How does a protein grip a surface that is crowded with acidic and amide side chains but also has exposed hydrophobic ones? Polar groups give up water when they are covered and need partners in return, while nonpolar groups need a matching shape. That was the problem posed by a largely helical site on a DUF7674 domain-containing protein from Streptomyces, and we will follow a series of nanobody variants against it. All structures and binding effects here were computed, and none was measured in an experiment.

The target sequence was: MGEDIRFVEELVARIPEFGELYENHVFNMGGEALPHVFFGDVTHATVDSYLGTDPDAPDWRATLRFLEEQFERQVTEITEVIVTSFLDHLPFRGEPGHGIVEHLGPLMARKYRELRPTG

The starting nanobody was: AVQLQASGGGFVQPGGSLRLSCAASGFTIKYKNMGWFRQAPGKEREFVSAIIGMRANTIYADSVKGRFTISRDNSKNTVYLQMNSLRAEDTATYYCARLPPGYNRRMFLAGSYDVWGQGTQVTVSS

Modelled complex:
Amino acid sequence: MGEDIRFVEELVARIPEFGELYENHVFNMGGEALPHVFFGDVTHATVDSYLGTDPDAPDWRATLRFLEEQFERQVTEITEVIVTSFLDHLPFRGEPGHGIVEHLGPLMARKYRELRPTG
Amino acid sequence: AVQLQASGGGFVQPGGSLRLSCAASGFTIKYKNMGWFRQAPGKEREFVSAIIGMRANTIYADSVKGRFTISRDNSKNTVYLQMNSLRAEDTATYYCARLPPGYNRRMFLAGSYDVWGQGTQVTVSS
Repeated sequence: MGEDIRFVEELVARIPEFGELYENHVFNMGGEALPHVFFGDVTHATVDSYLGTDPDAPDWRATLRFLEEQFERQVTEITEVIVTSFLDHLPFRGEPGHGIVEHLGPLMARKYRELRPTG
Repeated sequence: AVQLQASGGGFVQPGGSLRLSCAASGFTIKYKNMGWFRQAPGKEREFVSAIIGMRANTIYADSVKGRFTISRDNSKNTVYLQMNSLRAEDTATYYCARLPPGYNRRMFLAGSYDVWGQGTQVTVSS
């Protein structure tokens, strides 16, 4: 079992509100989790929670805290999912929800600035 | 209050088309699993179609594959059932419903669903 799969399973264990998203993802993917694809769903739900547009979405503050903790571990499979499928999927400047960037923890904020130097 | 409101039924000749709507209130359908069932007089409710989660994967009963299309519009919080090439055997009351988490392998069973809309009548007759 790869570190990226363990990372996804830990997210769901820690924030059970992701359980429905995960169950549907696995069902839609034919019985297997694809972390980079699942994290597209995670990012969407996190931004919806930030905007207050879906009261059923998992808590965005808890999600950001968890991702920063996992980023600190410096496990390449985990950081690749966070960078390419979460940070790089956040709303661009001028789009609804971009303000969430100001709430990233210090490690993720630094990586975000590398990805998008103009914001 | 969590509610579903189905509409769009009517009378149509064989080979005709109808589009049913199911408007949700009190919850957001974007992440949810939604289904359509139908019930003819004297019969049990039978599964017609479902749409699964944010990625909107679609499932159909064999009897309607190729003729019916389930879809949704998240901006209107509404699920649709487009019914084409209608046949007399499609005559039934059609219901929409929400499938709770943990029930994907039981989506064909009406008893798995936790919220039901009122029915809308579809009658296919010459």

Numbering runs sequentially along each chain and follows no antibody convention. Each candidate was compared with the parent sequence, meaning the best design up to that point.

## Candidate 1: Asn104Leu

Asn104, in the binder's CDR3, hydrogen-bonded to target Asn24 and lay against target Phe27. With leucine in its place, predicted binding was improved, and this became the parent sequence.

Leucine gave up the hydrogen bond but nestled against target Glu23, Asn24 and Phe27, suggesting that nonpolar contact was worth more here. Elsewhere, binder Thr28 gained a hydrogen bond to target Asp54, and binder Lys30 came to rest on target His44.

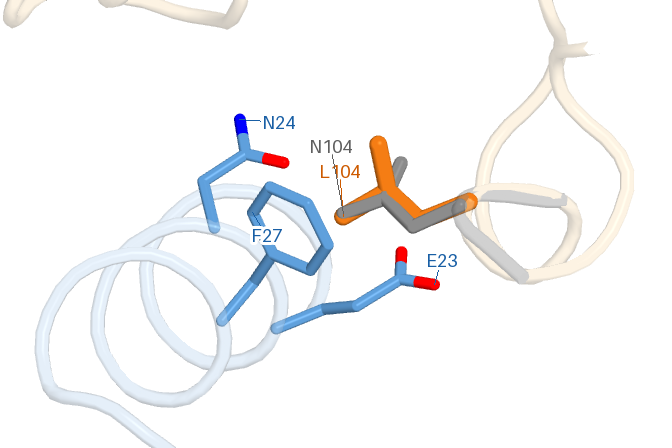
Asn104Leu is shown with the old side chain in gray, the new one in orange, and target Glu23, Asn24 and Phe27 in blue. Throughout, dashed lines are the polar contacts of just the one model drawn; some don't hold up in repeat predictions, and the text doesn't count them.

## Candidate 2: Asn33Met

In CDR1, binder Asn33 also hydrogen-bonded to target Asn24. The methionine candidate was predicted to bind far worse and was dropped.

It could not be placed reliably on the target. Methionine is longer and lacks the amide, so lost hydrogen bonding or crowding may have been responsible.

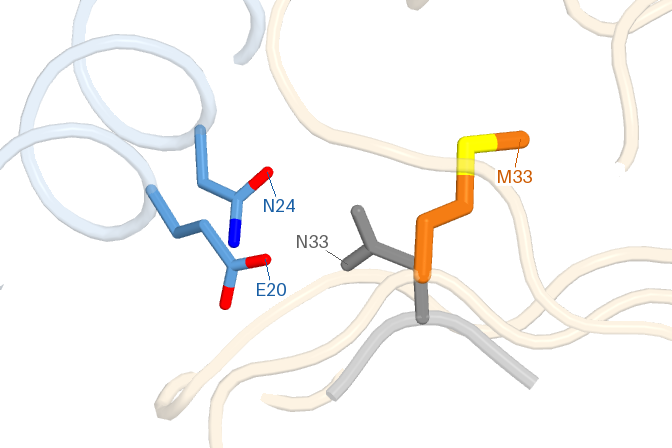
Asn33Met is shown near target Glu20 and Asn24.

## Candidate 3: Tyr31Phe

Tyr31 of CDR1 touched target Leu21, Ala45 and Asp54 and hydrogen-bonded to Asp48. Replacement with phenylalanine greatly reduced predicted binding, so tyrosine stayed.

No dependable bound structure emerged. Since only the hydroxyl had been removed, its bond to target Asp48 was probably an important anchor.

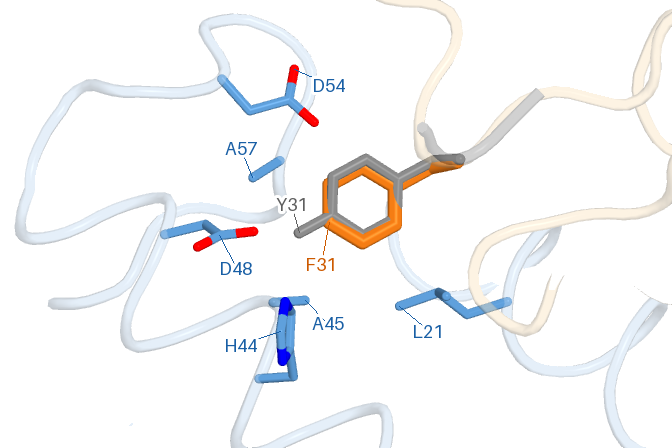
Tyr31Phe appears among target residues including Leu21, Ala45, Asp48 and Asp54.

## Candidate 4: Arg55Tyr

From CDR2, Arg55 formed a salt bridge with target Asp41 and a hydrogen bond to the backbone of target Val37. With tyrosine there, the nanobody was predicted to bind much worse, and arginine was kept.

The binding geometry was uncertain, but a plausible cause was the loss of a positive charge beside the aspartate.

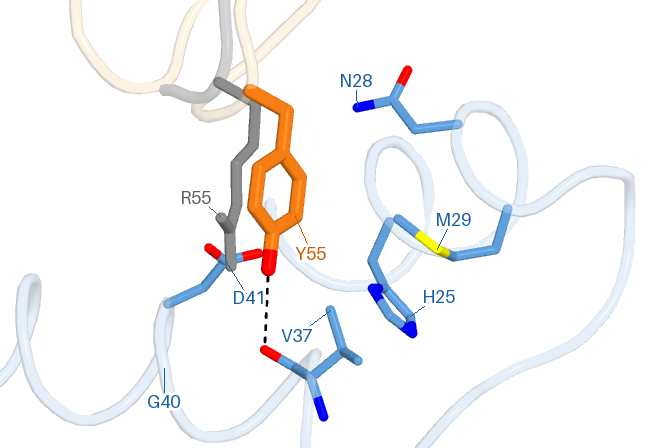
Arg55Tyr is drawn with nearby target residues, including Asn28, Val37, Gly40 and Asp41.

## Candidate 5: Leu104Ile

Back in CDR3, Leu104 rested on target Glu23, Asn24 and Phe27. Its isomer isoleucine left predicted binding essentially unchanged, and the parent sequence stood.

Isoleucine touched the same residues, and both its backbone and that of binder Tyr103 gained hydrogen bonds to target Glu23. These brought no clear advantage, and either branched hydrocarbon seemed to suit the patch.

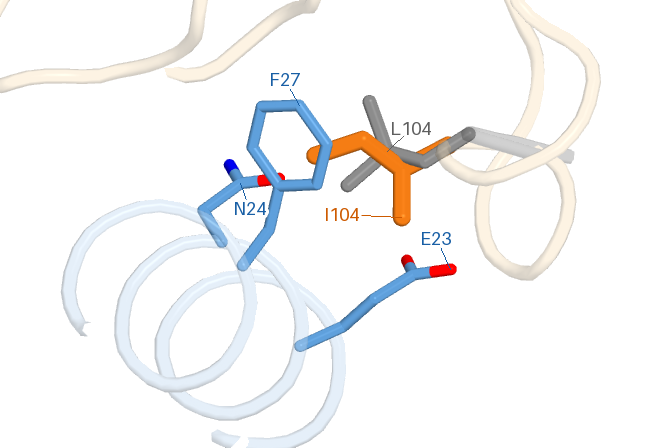
Leu104Ile is shown beside target Glu23, Asn24 and Phe27.

## Candidate 6: Leu99Tyr

Leu99, also in CDR3, only grazed target Glu20. Predicted binding was sharply reduced by tyrosine, which was not carried forward.

The complex could not be modelled with confidence, and so faint an original contact did not explain the loss. Perhaps the larger ring disturbed the shape of the loop itself.

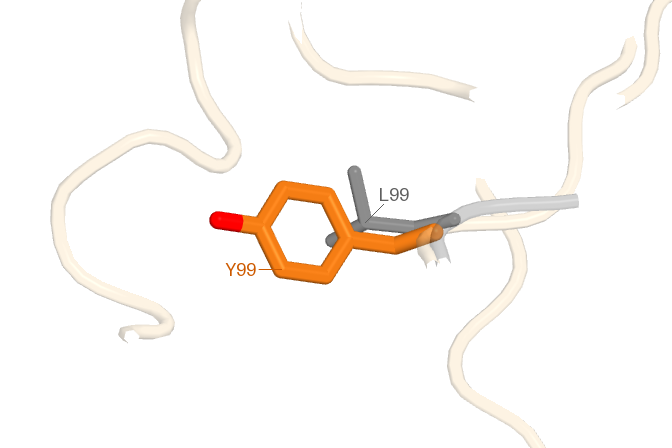
Leu99Tyr is shown with no target residue close enough to be drawn.

## Candidate 7: Leu104Gln

This candidate put glutamine in place of binder Leu104, facing target Glu23, Asn24 and Phe27. It was predicted to bind far worse, and leucine remained.

There was no trustworthy arrangement to inspect. A polar amide is costly to strip of water, and it probably made a poor substitute for hydrocarbon beside the aromatic ring.

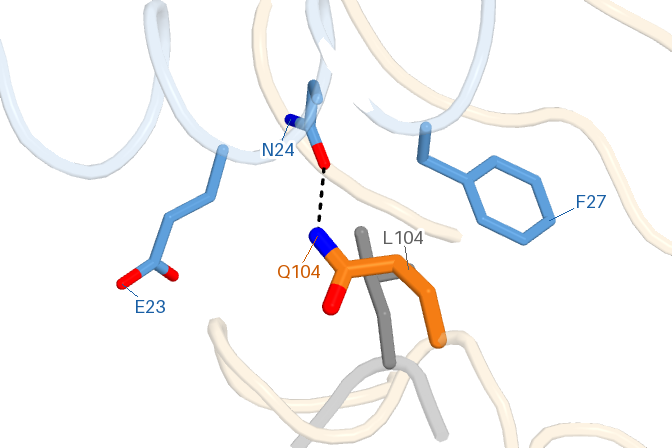
Leu104Gln appears with target Glu23, Asn24 and Phe27.

## Candidate 8: Met107Phe

Met107 of CDR3 leaned on target Phe27. Phenylalanine at this position improved predicted binding and joined the parent sequence alongside Leu104.

The new side chain met the same target residue. A rigid aromatic ring may have fitted against Phe27 better than flexible methionine did, with less freedom to lose on binding.

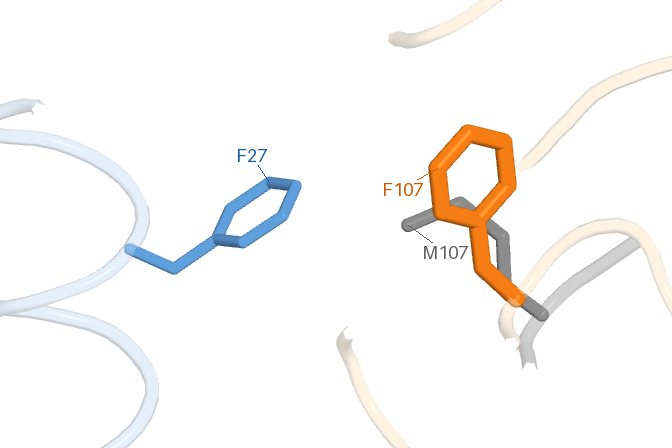
Met107Phe is shown next to target Phe27.

## Candidate 9: Met54Leu

In CDR2, Met54 sat against target Leu21, Asp41 and His44. The leucine candidate was predicted to bind better and became the parent sequence.

Its neighbors on the target were the same, so the contacts alone did not explain the gain. The more compact, branched leucine may simply have fitted the space more snugly.

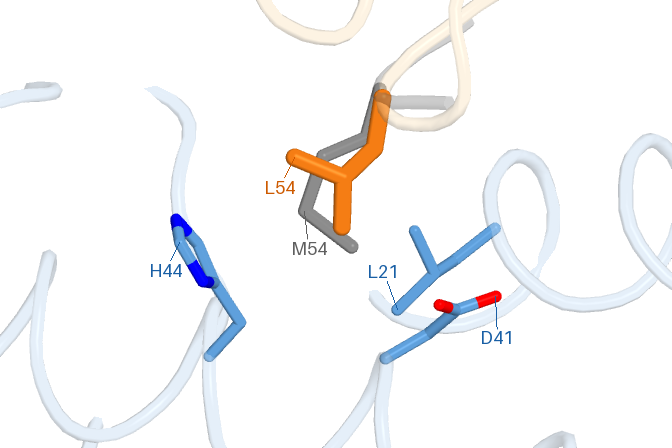
Met54Leu is drawn among target Leu21, Asp41 and His44.

## Candidate 10: Tyr103Arg

By this stage, Tyr103 in the parent's CDR3 hydrogen-bonded through its backbone to target Glu23. With arginine, predicted binding was about the same, and tyrosine was retained.

The backbone bond persisted, and the added charge found no salt bridge. The side chain apparently contributed little, even near an acidic surface.

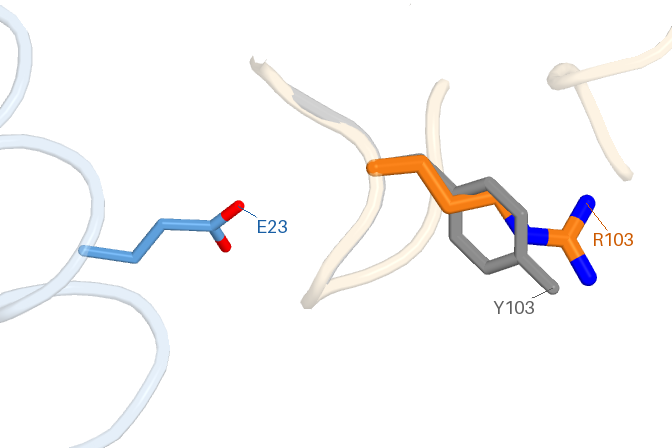
Tyr103Arg is shown with target Glu23.

## Candidate 11: Leu104Asn

Binder Leu104 now had a backbone hydrogen bond to target Glu23, besides touching Glu23, Asn24 and Phe27. Restoring the starting asparagine greatly reduced predicted binding, so the parent sequence was kept.

This candidate had no reliable placement on the target. The direction agreed with the first comparison at this position and again pointed to a preference for hydrocarbon.

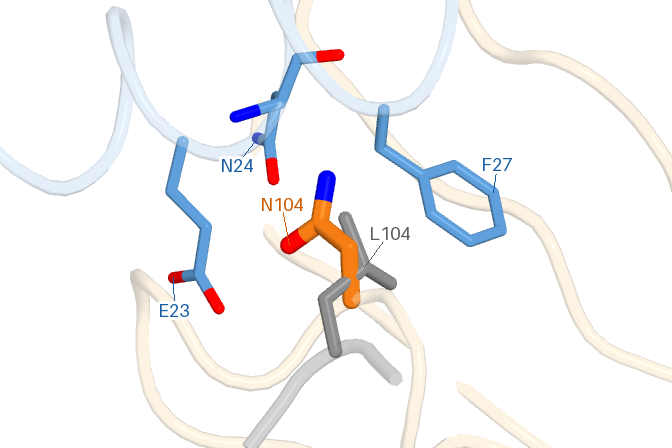
Leu104Asn is laid onto the earlier design's pose, beside target Glu23, Asn24 and Phe27.

## Candidate 12: Arg55Tyr

Binder Arg55 still engaged target Asp41 and the Val37 backbone when tyrosine was tried again, now with Leu54 and Phe107 present. The candidate was predicted to bind far worse and was set aside.

Tyrosine hydrogen-bonded to both partners and lay against Asp41, but the salt bridge was gone. Binder Leu54 also lost touch with target Leu21, and binder Tyr103 lost its backbone bond to target Glu23. Neutral hydrogen bonds apparently could not stand in for the charge pair.

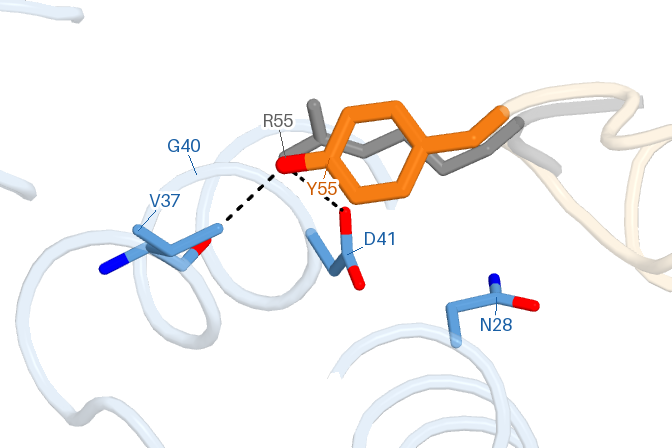
Arg55Tyr appears with target Asn28, Val37, Gly40 and Asp41.

## Candidate 13: Leu104His

Here histidine replaced binder Leu104, which contacted target Glu23, Asn24 and Phe27. Predicted binding was strongly reduced, and leucine stayed.

Histidine still touched Glu23 and Phe27 but no longer Asn24, and the backbone bonds from binder positions 103 and 104 to Glu23 disappeared. Its flat, polar ring probably seated the loop less well than an aliphatic side chain.

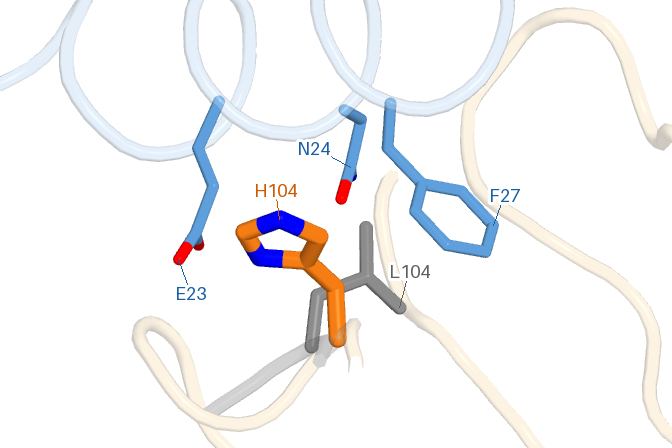
Leu104His is shown by target Glu23, Asn24 and Phe27.

## Candidate 14: Pro101Arg

Pro101 of CDR3 lay against target Glu20. The arginine replacement was predicted to bind worse and was not adopted.

Arginine touched target Gly19 and Glu20 and hydrogen-bonded to the backbone of target Pro16, but formed no salt bridge. Those contacts may not have repaid the loss of proline's stiffening effect on the loop.

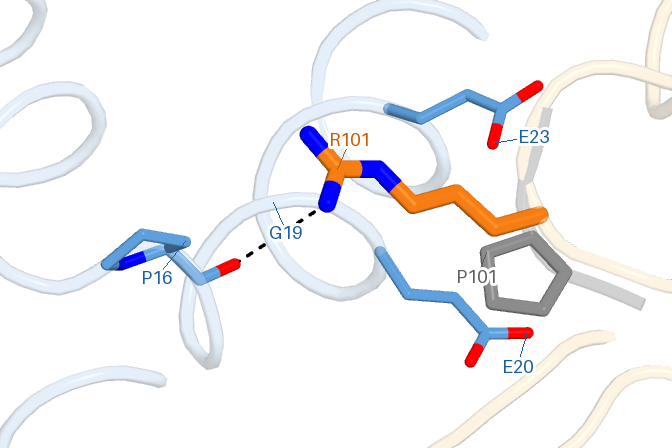
Pro101Arg is drawn with target Pro16, Gly19, Glu20 and Glu23.

## Candidate 15: Ile52Met

In the parent's CDR2, Ile52 rested on target Asn24. Methionine left predicted binding roughly unchanged, so isoleucine was kept.

The new side chain made no consistent contact with the target, which suggested that this packing had contributed little.

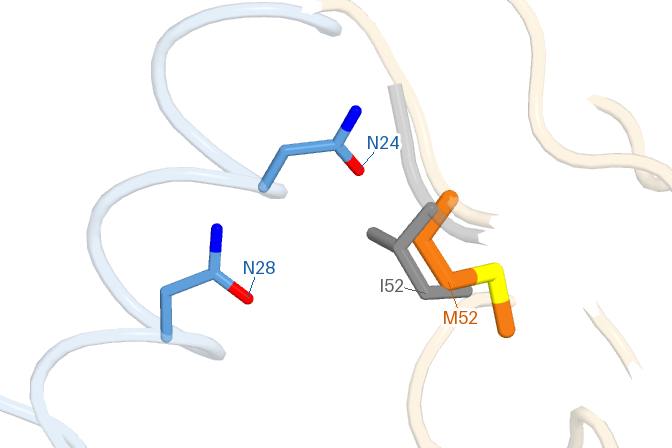
Ile52Met is shown near target Asn24 and Asn28.

## The resulting design and its lessons

The best design was candidate 9, which combined Asn104Leu, Met107Phe and Met54Leu. It was predicted to bind far better than the starting nanobody, with a confidently modelled interface.

Its sequence was: AVQLQASGGGFVQPGGSLRLSCAASGFTIKYKNMGWFRQAPGKEREFVSAIIGLRANTIYADSVKGRFTISRDNSKNTVYLQMNSLRAEDTATYYCARLPPGYLRRFFLAGSYDVWGQGTQVTVSS

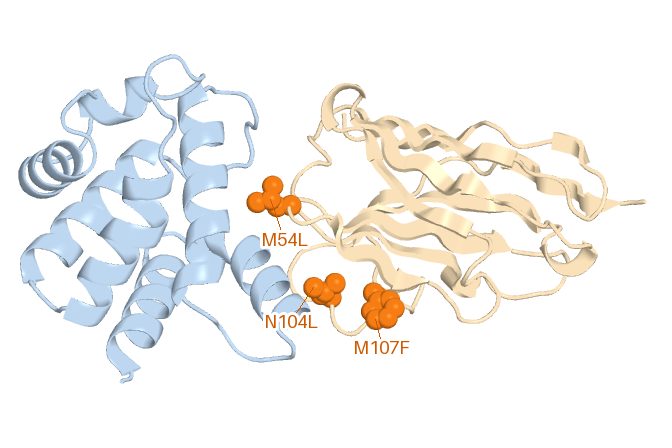
The whole final complex is shown with the target in pale blue, the binder in pale orange, and the side chains that differ from the start as orange spheres.

So what did this target ask of a binder? Around target Phe27, the predictions favored nonpolar side chains: leucine or isoleucine at binder position 104, and phenylalanine over methionine at 107. Against target Leu21 and His44, they favored leucine over methionine at binder position 54.

They also favored keeping specific polar partners: binder Tyr31 for target Asp48, binder Asn33 for target Asn24, and positively charged binder Arg55 for target Asp41. Binder Lys30 and Lys32 formed salt bridges with target Asp48 and Glu20, respectively, although neither lysine was varied. Binder positions 52 and 103 each tolerated the one replacement tried.

The changes to avoid in the binder, according to the predictions, were polar side chains at 104, a bulky ring at 99, arginine in place of Pro101, and removal of the hydroxyl at 31, the amide at 33 or the charge at 55.